Reading a Minibinder Interface, Swap by Swap

The target is a bacterial DUF4440 domain-containing protein, or possibly one domain of it, with this sequence: MPSTQTGKETAVSAAVEALRKAMVAGDKAVLEKLAMDELSYGHSSGRLENKAEFIATLTSGKAGFSAIELGDQTVNVVDKIALVRHVFNGTRRKEGDKMKLAILTVWLQQPDQWKLLARQAARL

The starting design is an 84-residue minibinder: MMEATPKMHELLIRIYRELEKEPPSRELRGLMRRLKRIIEAGRFSEKEARELFRRIAELQDPLDNPDLFELIDDFFEEVRRASR

The predicted pose of the binder on its target:
């Protein structure tokens, strides 16, 4: 894994993009690889989900997204932890209605990759 | 204006019940009052219903309540069926 600040930021940004794609696709195998077993997923309501619940929701076929666009992204790496903030712009598959959320993701550096440790959504 | 079919009426009630489970906010309460008026009237314009649910969707994290979004999708599928 890269040890420089810029190298780490690039690797984390790639992991964020892989997560975006996996969420659109509902790709269970990729989601499982990208997330720590300790994942804590916080919704805008304050409700928490673990890794299994998060993946089950994304693979359920309910409320699927046809597109997710991530804007205003910032990456802040502190040693082996990365804080990534962005605006999540989702388009729902069936009705095409738009969603906009402020997202914090926390990533932990592993030997081979960065993995998602926490995600918190807030309404804009 | 269109009349709510029995299926639409059931779906609107189920949507309302899902929203009652959410943490309250001033904006959500206002939207829920609008939804309740539609349920009580049994009539709505499709344009107004779409704007209402767009506003409701903007207040939600879709991954937080996939059941709510399934119900909203089912409601508009029923609207489309009734409009054929």
């Amino acid at each position: 894994m890269p040890s420089t600040q810029t190298g780490k930021e690039t690797a984390v940004s790639a992991a964020v993009e892989a997560l975006r794609k996996a969420m659109v696709a509902g790709d269970k195998a990729v989601l499982e690889k990208l997330a720590m077993d300790e994942l804590s997923y916080g919704h805008s309501s304050g409700r928490l989900e673990n890794k299994a619940e998060f993946i089950a929701t994304l693979t359920s076929g309910k409320a699927g997204f046809s597109a997710i666009e991530l804007g205003d992204q910032t990456v802040n790496v502190v040693d082996k932890i990365a804080l990534v903030r962005h605006v999540f712009n989702g388009t729902r598959r069936k009705e095409g209605d738009k969603m906009k959320l402020a997202i914090l993701t926390v990533w932990l550096q592993q030997p081979d990759q960065w993995k998602l440790l926490a995600r918190q959504a807030a309404r804009l | 204006m269109m009349e709510a079919t029995p299926k639409m009426h059931e779906l609107l009630i189920r949507i309302y019940r899902e929203l009652e489970k959410e943490p309250p906010s001033r904006e959500l309460r206002g939207l829920m009052r609008r939804l309740k008026r539609i349920i009580e009237a049994g009539r709505f314009s499709e344009k107004e219903a779409r704007e209402l649910f767009r506003r409701i969707a903007e207040l939600q994290d879709p991954l937080d309540n996939p059941d709510l979004f399934e119900l909203i999708d089912d409601f508009f599928e029923e609207v489309r069926r009734a409009s054929r």

The site on the target spans strands (including Y41, H43, R47, R92, D97 and M99), loops (including S45, K62, A63, F65, K94 and E95) and the helical residues T57 and L58. All structures and binding outcomes here come from computation, not measurement. Each candidate is built on and compared with the current lead, initially the starting design. Swaps always refer to the binder.

What consequence is E18K+L71D+F76V predicted to have for binding? Binder E18 and L71 make no lasting target contact, while F76, in helix 4, rests against target E95.

Prediction: essentially none, and the lead stays. Binder V76 only grazes target E95, binder E22 gains a salt bridge to target R123, and binder P62 replaces F69 against target A63. The ring at 76 seems dispensable.

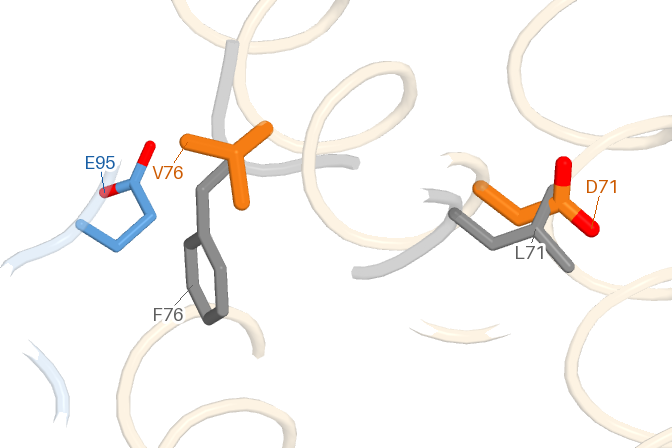
F76V and L71D with target E95; old side chains are gray, new ones orange and target residues blue. In every panel, a dashed line is a polar contact in that particular model; the description keeps to bonds found in a majority of the models.

True or false: S25D+E70R+D73E is predicted to outperform the current lead? Binder S25 has no steady partner, E70 pairs with target K62, and D73 pairs with target R92 while touching K94.

Prediction: false, it would underperform, and no reliable binding pose emerges. Arginine facing a lysine may be repelled, though that swap is not tested alone.

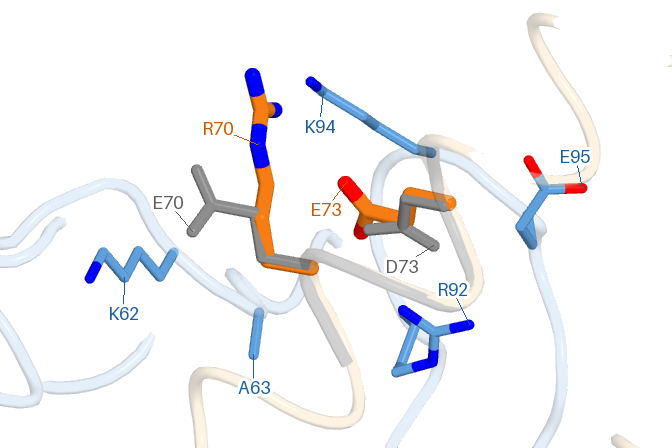
D73E and E70R laid onto the lead's pose, with target K62, R92, K94 and E95.

Would P62W+L63S+F69L be expected to bind any differently? Binder P62 touches target F65 and M99, binder L63 nestles among target Y41, T57, L58 and F65, and binder F69 meets target A63, R92 and M99.

Prediction: yes, more weakly, with its placement uncertain. A small polar serine and a bulky tryptophan probably fit this largely hydrophobic patch poorly.

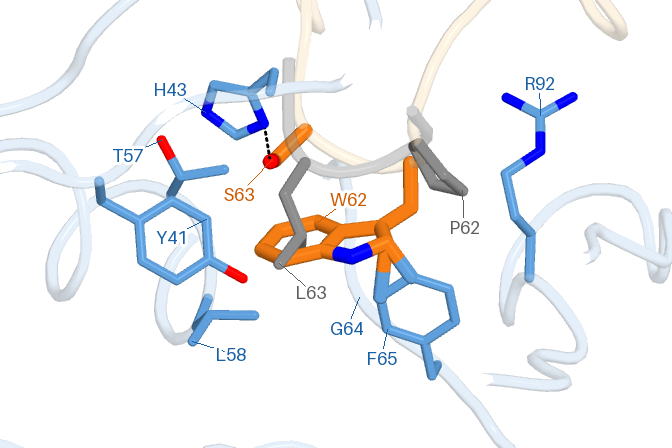
L63S and P62W with target Y41, T57, L58 and F65.

Is L59F+D64K+F69M predicted to bind less well? Binder L59 brushes target R123, and binder F69 meets target A63, R92 and M99. Binder D64 hydrogen-bonds to target H43, S45 and R47 and forms a salt bridge with R47.

Prediction: yes, less well, with no dependable pose. Placing a positive charge beside target R47 is a likely contributor.

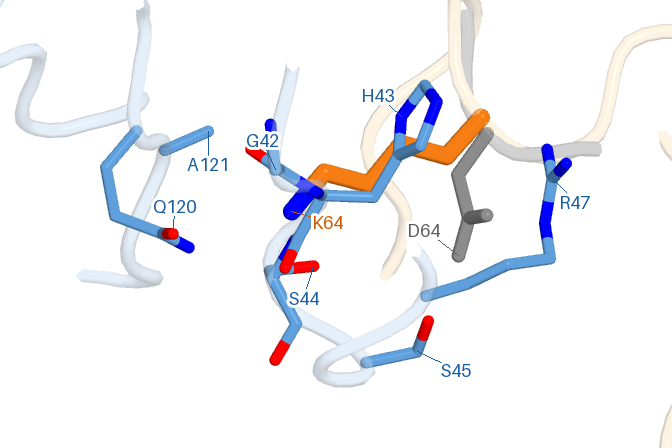
D64K laid onto the lead's pose, with target H43, S45 and R47.

What does N65F do to modelled binding? Binder N65, in the loop before helix 4, hardly reaches target R47.

Prediction: binding is about unchanged, so the swap is dropped. The ring skims target S45, while binder A57 and D61 gain contact with target D97 and M99, respectively, apparently adding little.

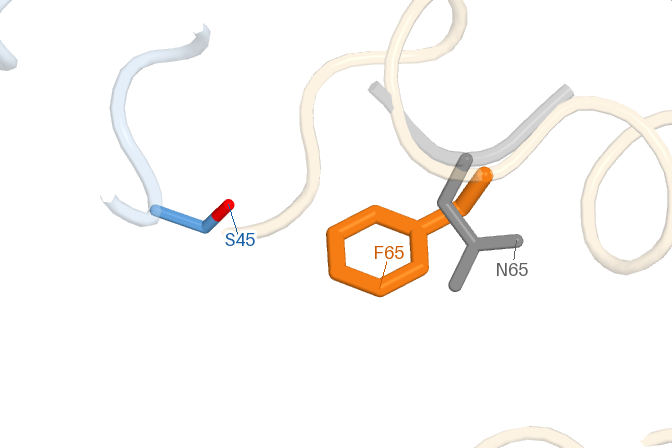
N65F with target S45.

True or false: Q60M+D61Q+F69Q is expected to beat the current lead? Binder Q60 grazes target M99, binder D61 hydrogen-bonds to target H43 and touches L101, and binder F69 rests on target A63, R92 and M99.

Prediction: false, it would fall short, with no trustworthy pose. The longer glutamine at 61 may disturb the hydrogen bond, but the swaps' effects cannot be separated.

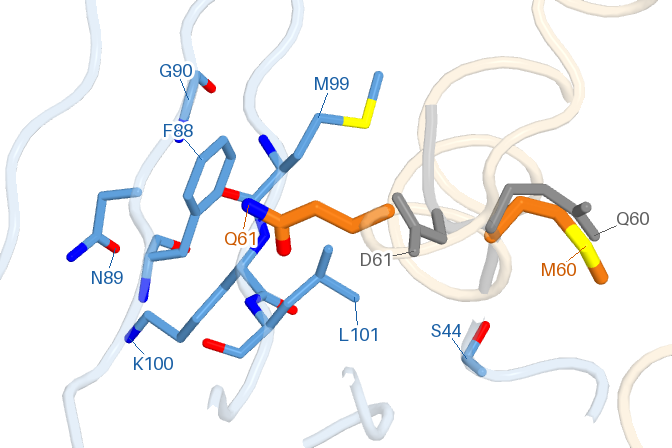
D61Q and Q60M laid onto the lead's pose, with target S44, M99 and L101.

Would R50Q+F69M+E70D change computed binding? Binder R50, in helix 3, pairs with target E95, binder F69 lies against target A63, R92 and M99, and binder E70 pairs with target K62.

Prediction: yes, binding weakens and the pose is unresolved. Removing one charge and shortening another's reach could compromise both salt bridges.

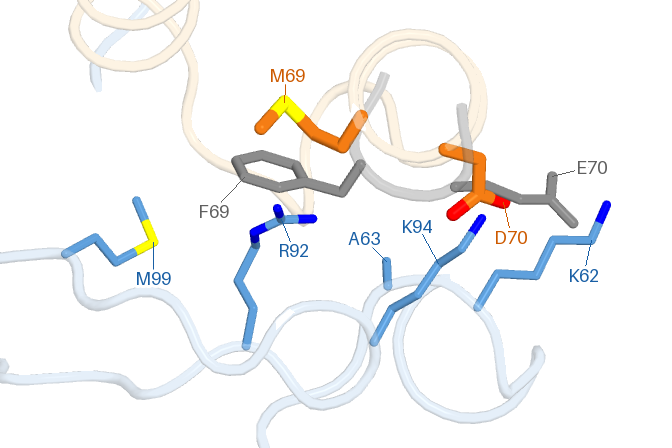
F69M and E70D with target K62, A63, R92 and M99.

Is L59D+D64Q+F69D predicted to be a poorer binder? It replaces binder L59 near target R123, binder D64 opposite target R47, and binder F69 against target R92.

Prediction: yes, poorer, and it cannot be placed with confidence. Glutamine can hydrogen-bond but cannot form a salt bridge, which may explain part of the loss.

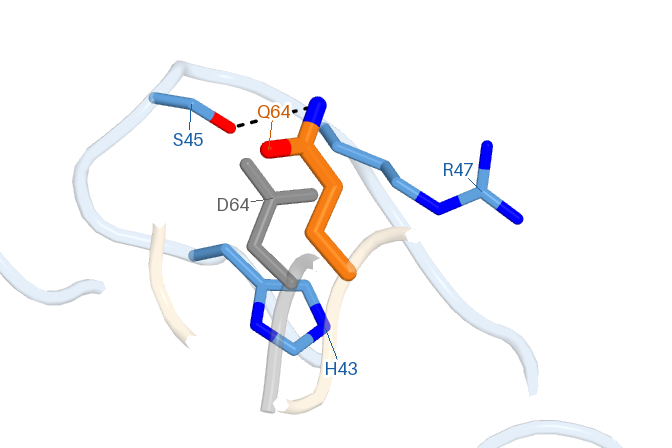
D64Q with target H43, S45 and R47.

How does L59H+D73S+F76Y affect modelled binding? Binder L59 brushes target R123, binder D73 engages target R92 and K94, and binder F76 touches target E95.

Prediction: binding becomes weaker, with no clear pose. Serine's inability to balance the charge of target R92 is one possible cause.

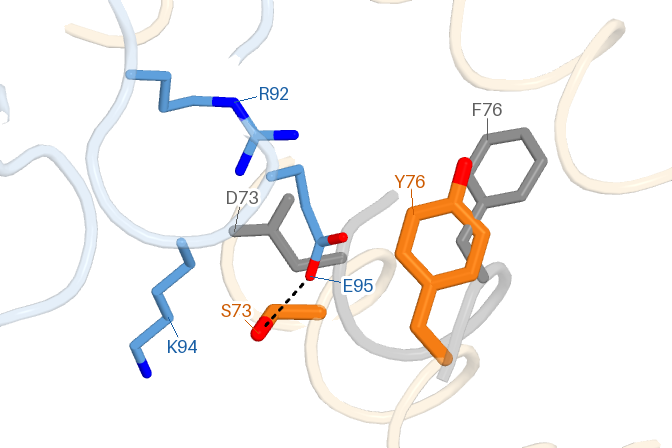
D73S and F76Y with target R92, K94 and E95.

True or false: P66K is predicted to improve on the current lead? Binder P66 begins helix 4, against target T57 and K62.

Prediction: false, it would do worse, and its pose is uncertain. Proline may steady the start of the helix, while lysine brings a like charge near target K62.

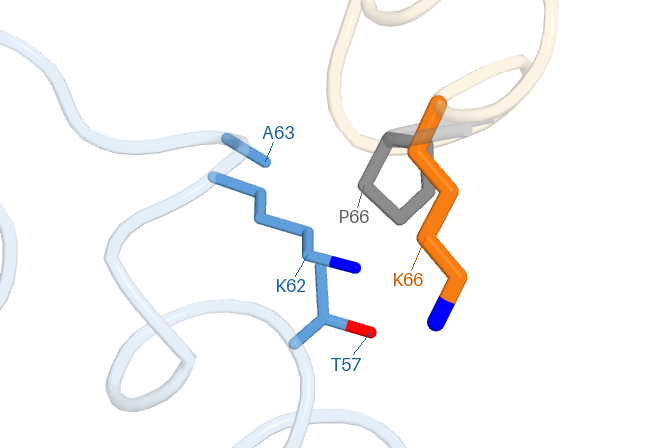
P66K with target T57, K62 and A63.

Would Q60V make any difference to predicted binding? Binder Q60 follows helix 3 and only lightly touches target M99.

Prediction: yes, it binds more strongly and becomes the current lead. V60 has no steady target contact, but binder A57 settles against target D97. That contact also appears with N65F, which ties, so it hardly explains the gain; branched valine may instead restrain the loop.

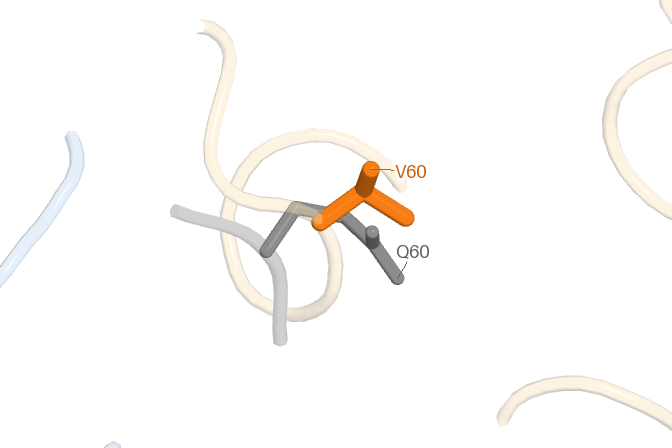
Q60V, with no target residue near enough to draw.

Would adding E22V+K47E+N65F be expected to weaken binding? In the current lead, binder E22, K47 and N65 all lack steady target contacts.

Prediction: no, it binds better, and all three swaps carry forward. Binder F65 now rests on target S45, binder D64 hydrogen-bonds to that serine's backbone, and binder L63 gains a backbone hydrogen bond with target R47. The loop seems better seated, though no single swap can take the credit.

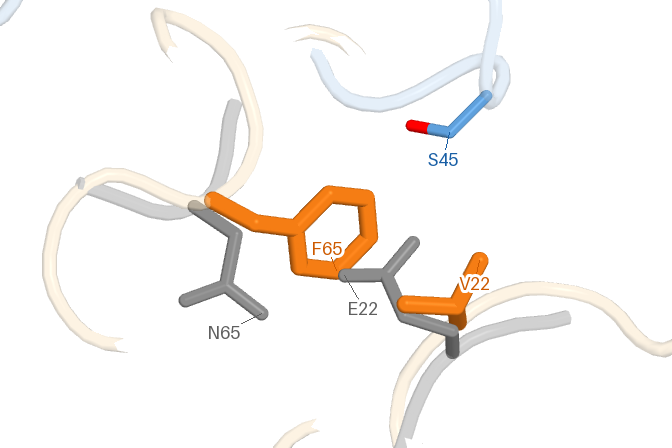
N65F and E22V with target S45.

What does F69E alone do to computed binding? In this lead, binder F69 leans on target R92.

Prediction: binding becomes weaker. E69 touches target A63 and forms a salt bridge with R92, and binder R54 and A57 gain contacts. However, binder E70 and D73 lose their bridges to target K62 and R92, and binder P66 leaves K62. The new pairing may simply displace existing ones.

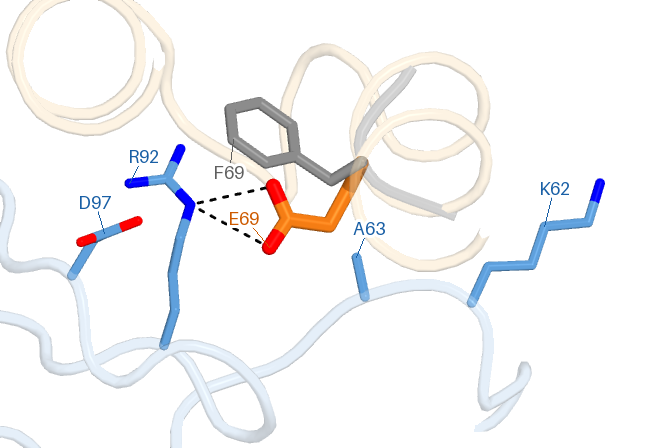
F69E with target K62, A63, R92 and D97.

True or false: L59F is expected to outdo the current lead? Binder L59, at the end of helix 3, just reaches target R123.

Prediction: false, it would underperform, despite a new backbone hydrogen bond with target R123. The contacts do not explain this loss.

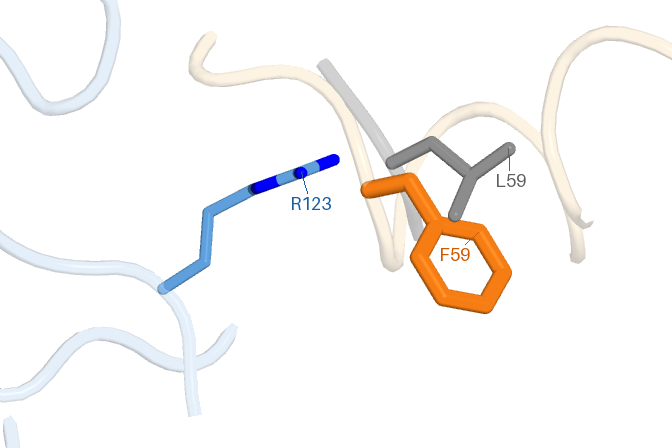
L59F with target R123.

Is E18R+F69E+E70Q predicted to bind differently? Binder E18 has no steady partner, F69 touches target R92, and E70 pairs with target K62.

Prediction: yes, far more weakly, with no credible pose. Removing the acid opposite target K62 may compound the cost of F69E in this lead.

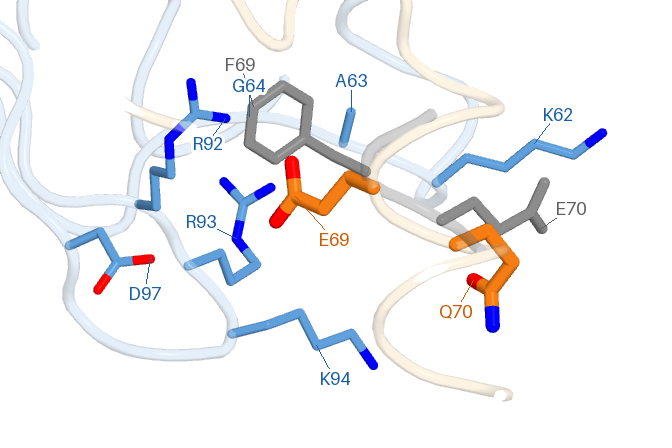
F69E and E70Q with target K62, A63, R92 and K94.

Is E18R by itself predicted to bind less well? Binder E18 sits in helix 1, without lasting target contact.

Prediction: yes, less well. R18 also finds no partner, yet the recently gained contacts of binder L63, D64 and F65 with target R47 and S45 disappear. The effect seems indirect and may depend on context, since E18K appears in an earlier tie.

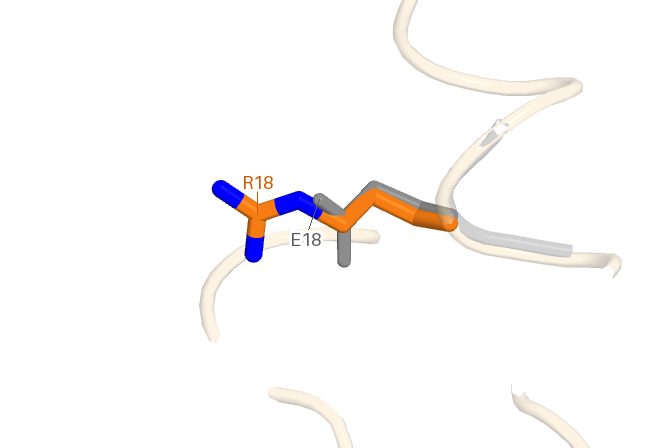
E18R, with no target residue near enough to draw.

What consequence does F69E+F76M+A82V have for predicted binding? Within helix 4, binder F69 touches target R92, F76 touches target E95, and A82 has no steady contact.

Prediction: binding becomes stronger, making this the current lead. E69 again pairs with target R92, and M76 keeps contact with target E95. Binder R50 gains a salt bridge to target D97, binder R54 touches D97 too, and binder A57 makes a backbone hydrogen bond with target R92. Binder P66 loses its packing and E70 its salt bridge. Since F69E alone loses, one or both companion swaps probably make this rearrangement worthwhile.

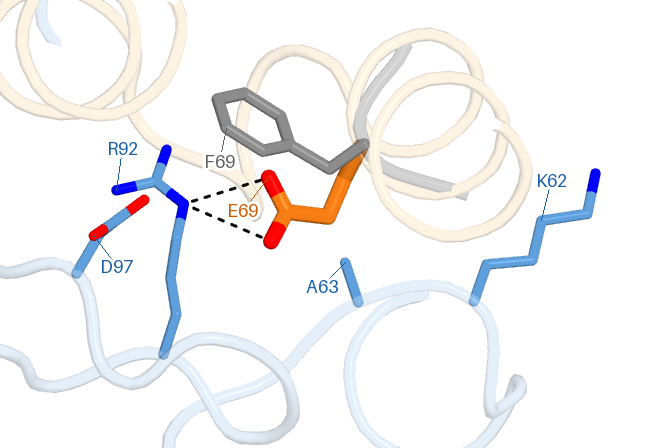
F69E with target K62, A63, R92 and D97.

The best design overall carries E22V+K47E+Q60V+N65F+F69E+F76M+A82V. It is predicted to bind far better than the start, with moderate confidence in its interface. Its sequence is: MMEATPKMHELLIRIYRELEKVPPSRELRGLMRRLKRIIEAGRFSEEEARELFRRIAELVDPLDFPDLEELIDDFMEEVRRVSR

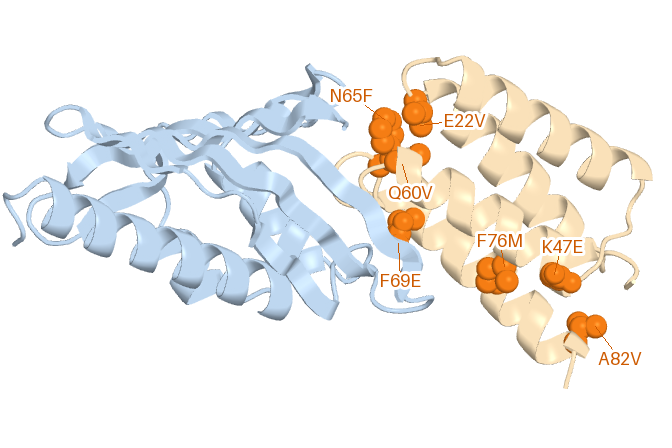
The final complex, with the target pale blue, the binder pale orange and changed side chains as orange spheres.

What does this target want? The predictions favor a binder loop that combines nonpolar packing with acids: P62 and L63 against the patch around target L58, F65 and M99, D61 at target H43, and D64 at target S45 and R47. Support for these four comes from their contacts and from combined swaps. Valine helps at 60, while phenylalanine at 65 accompanies a gain only in combination.

Around that loop, the predictions favor complementary charges: binder R50 and R80 toward target E95, R50 also toward target D97, and binder D67 toward target K62. Glutamate at 69 suits target R92, but wins only in the candidate that also carries M76 and V82. The predictions disfavor P66K, L59F and E18R individually, as well as the tested combinations that make binder L63 polar or remove the acids at 61, 64, 70 or 73.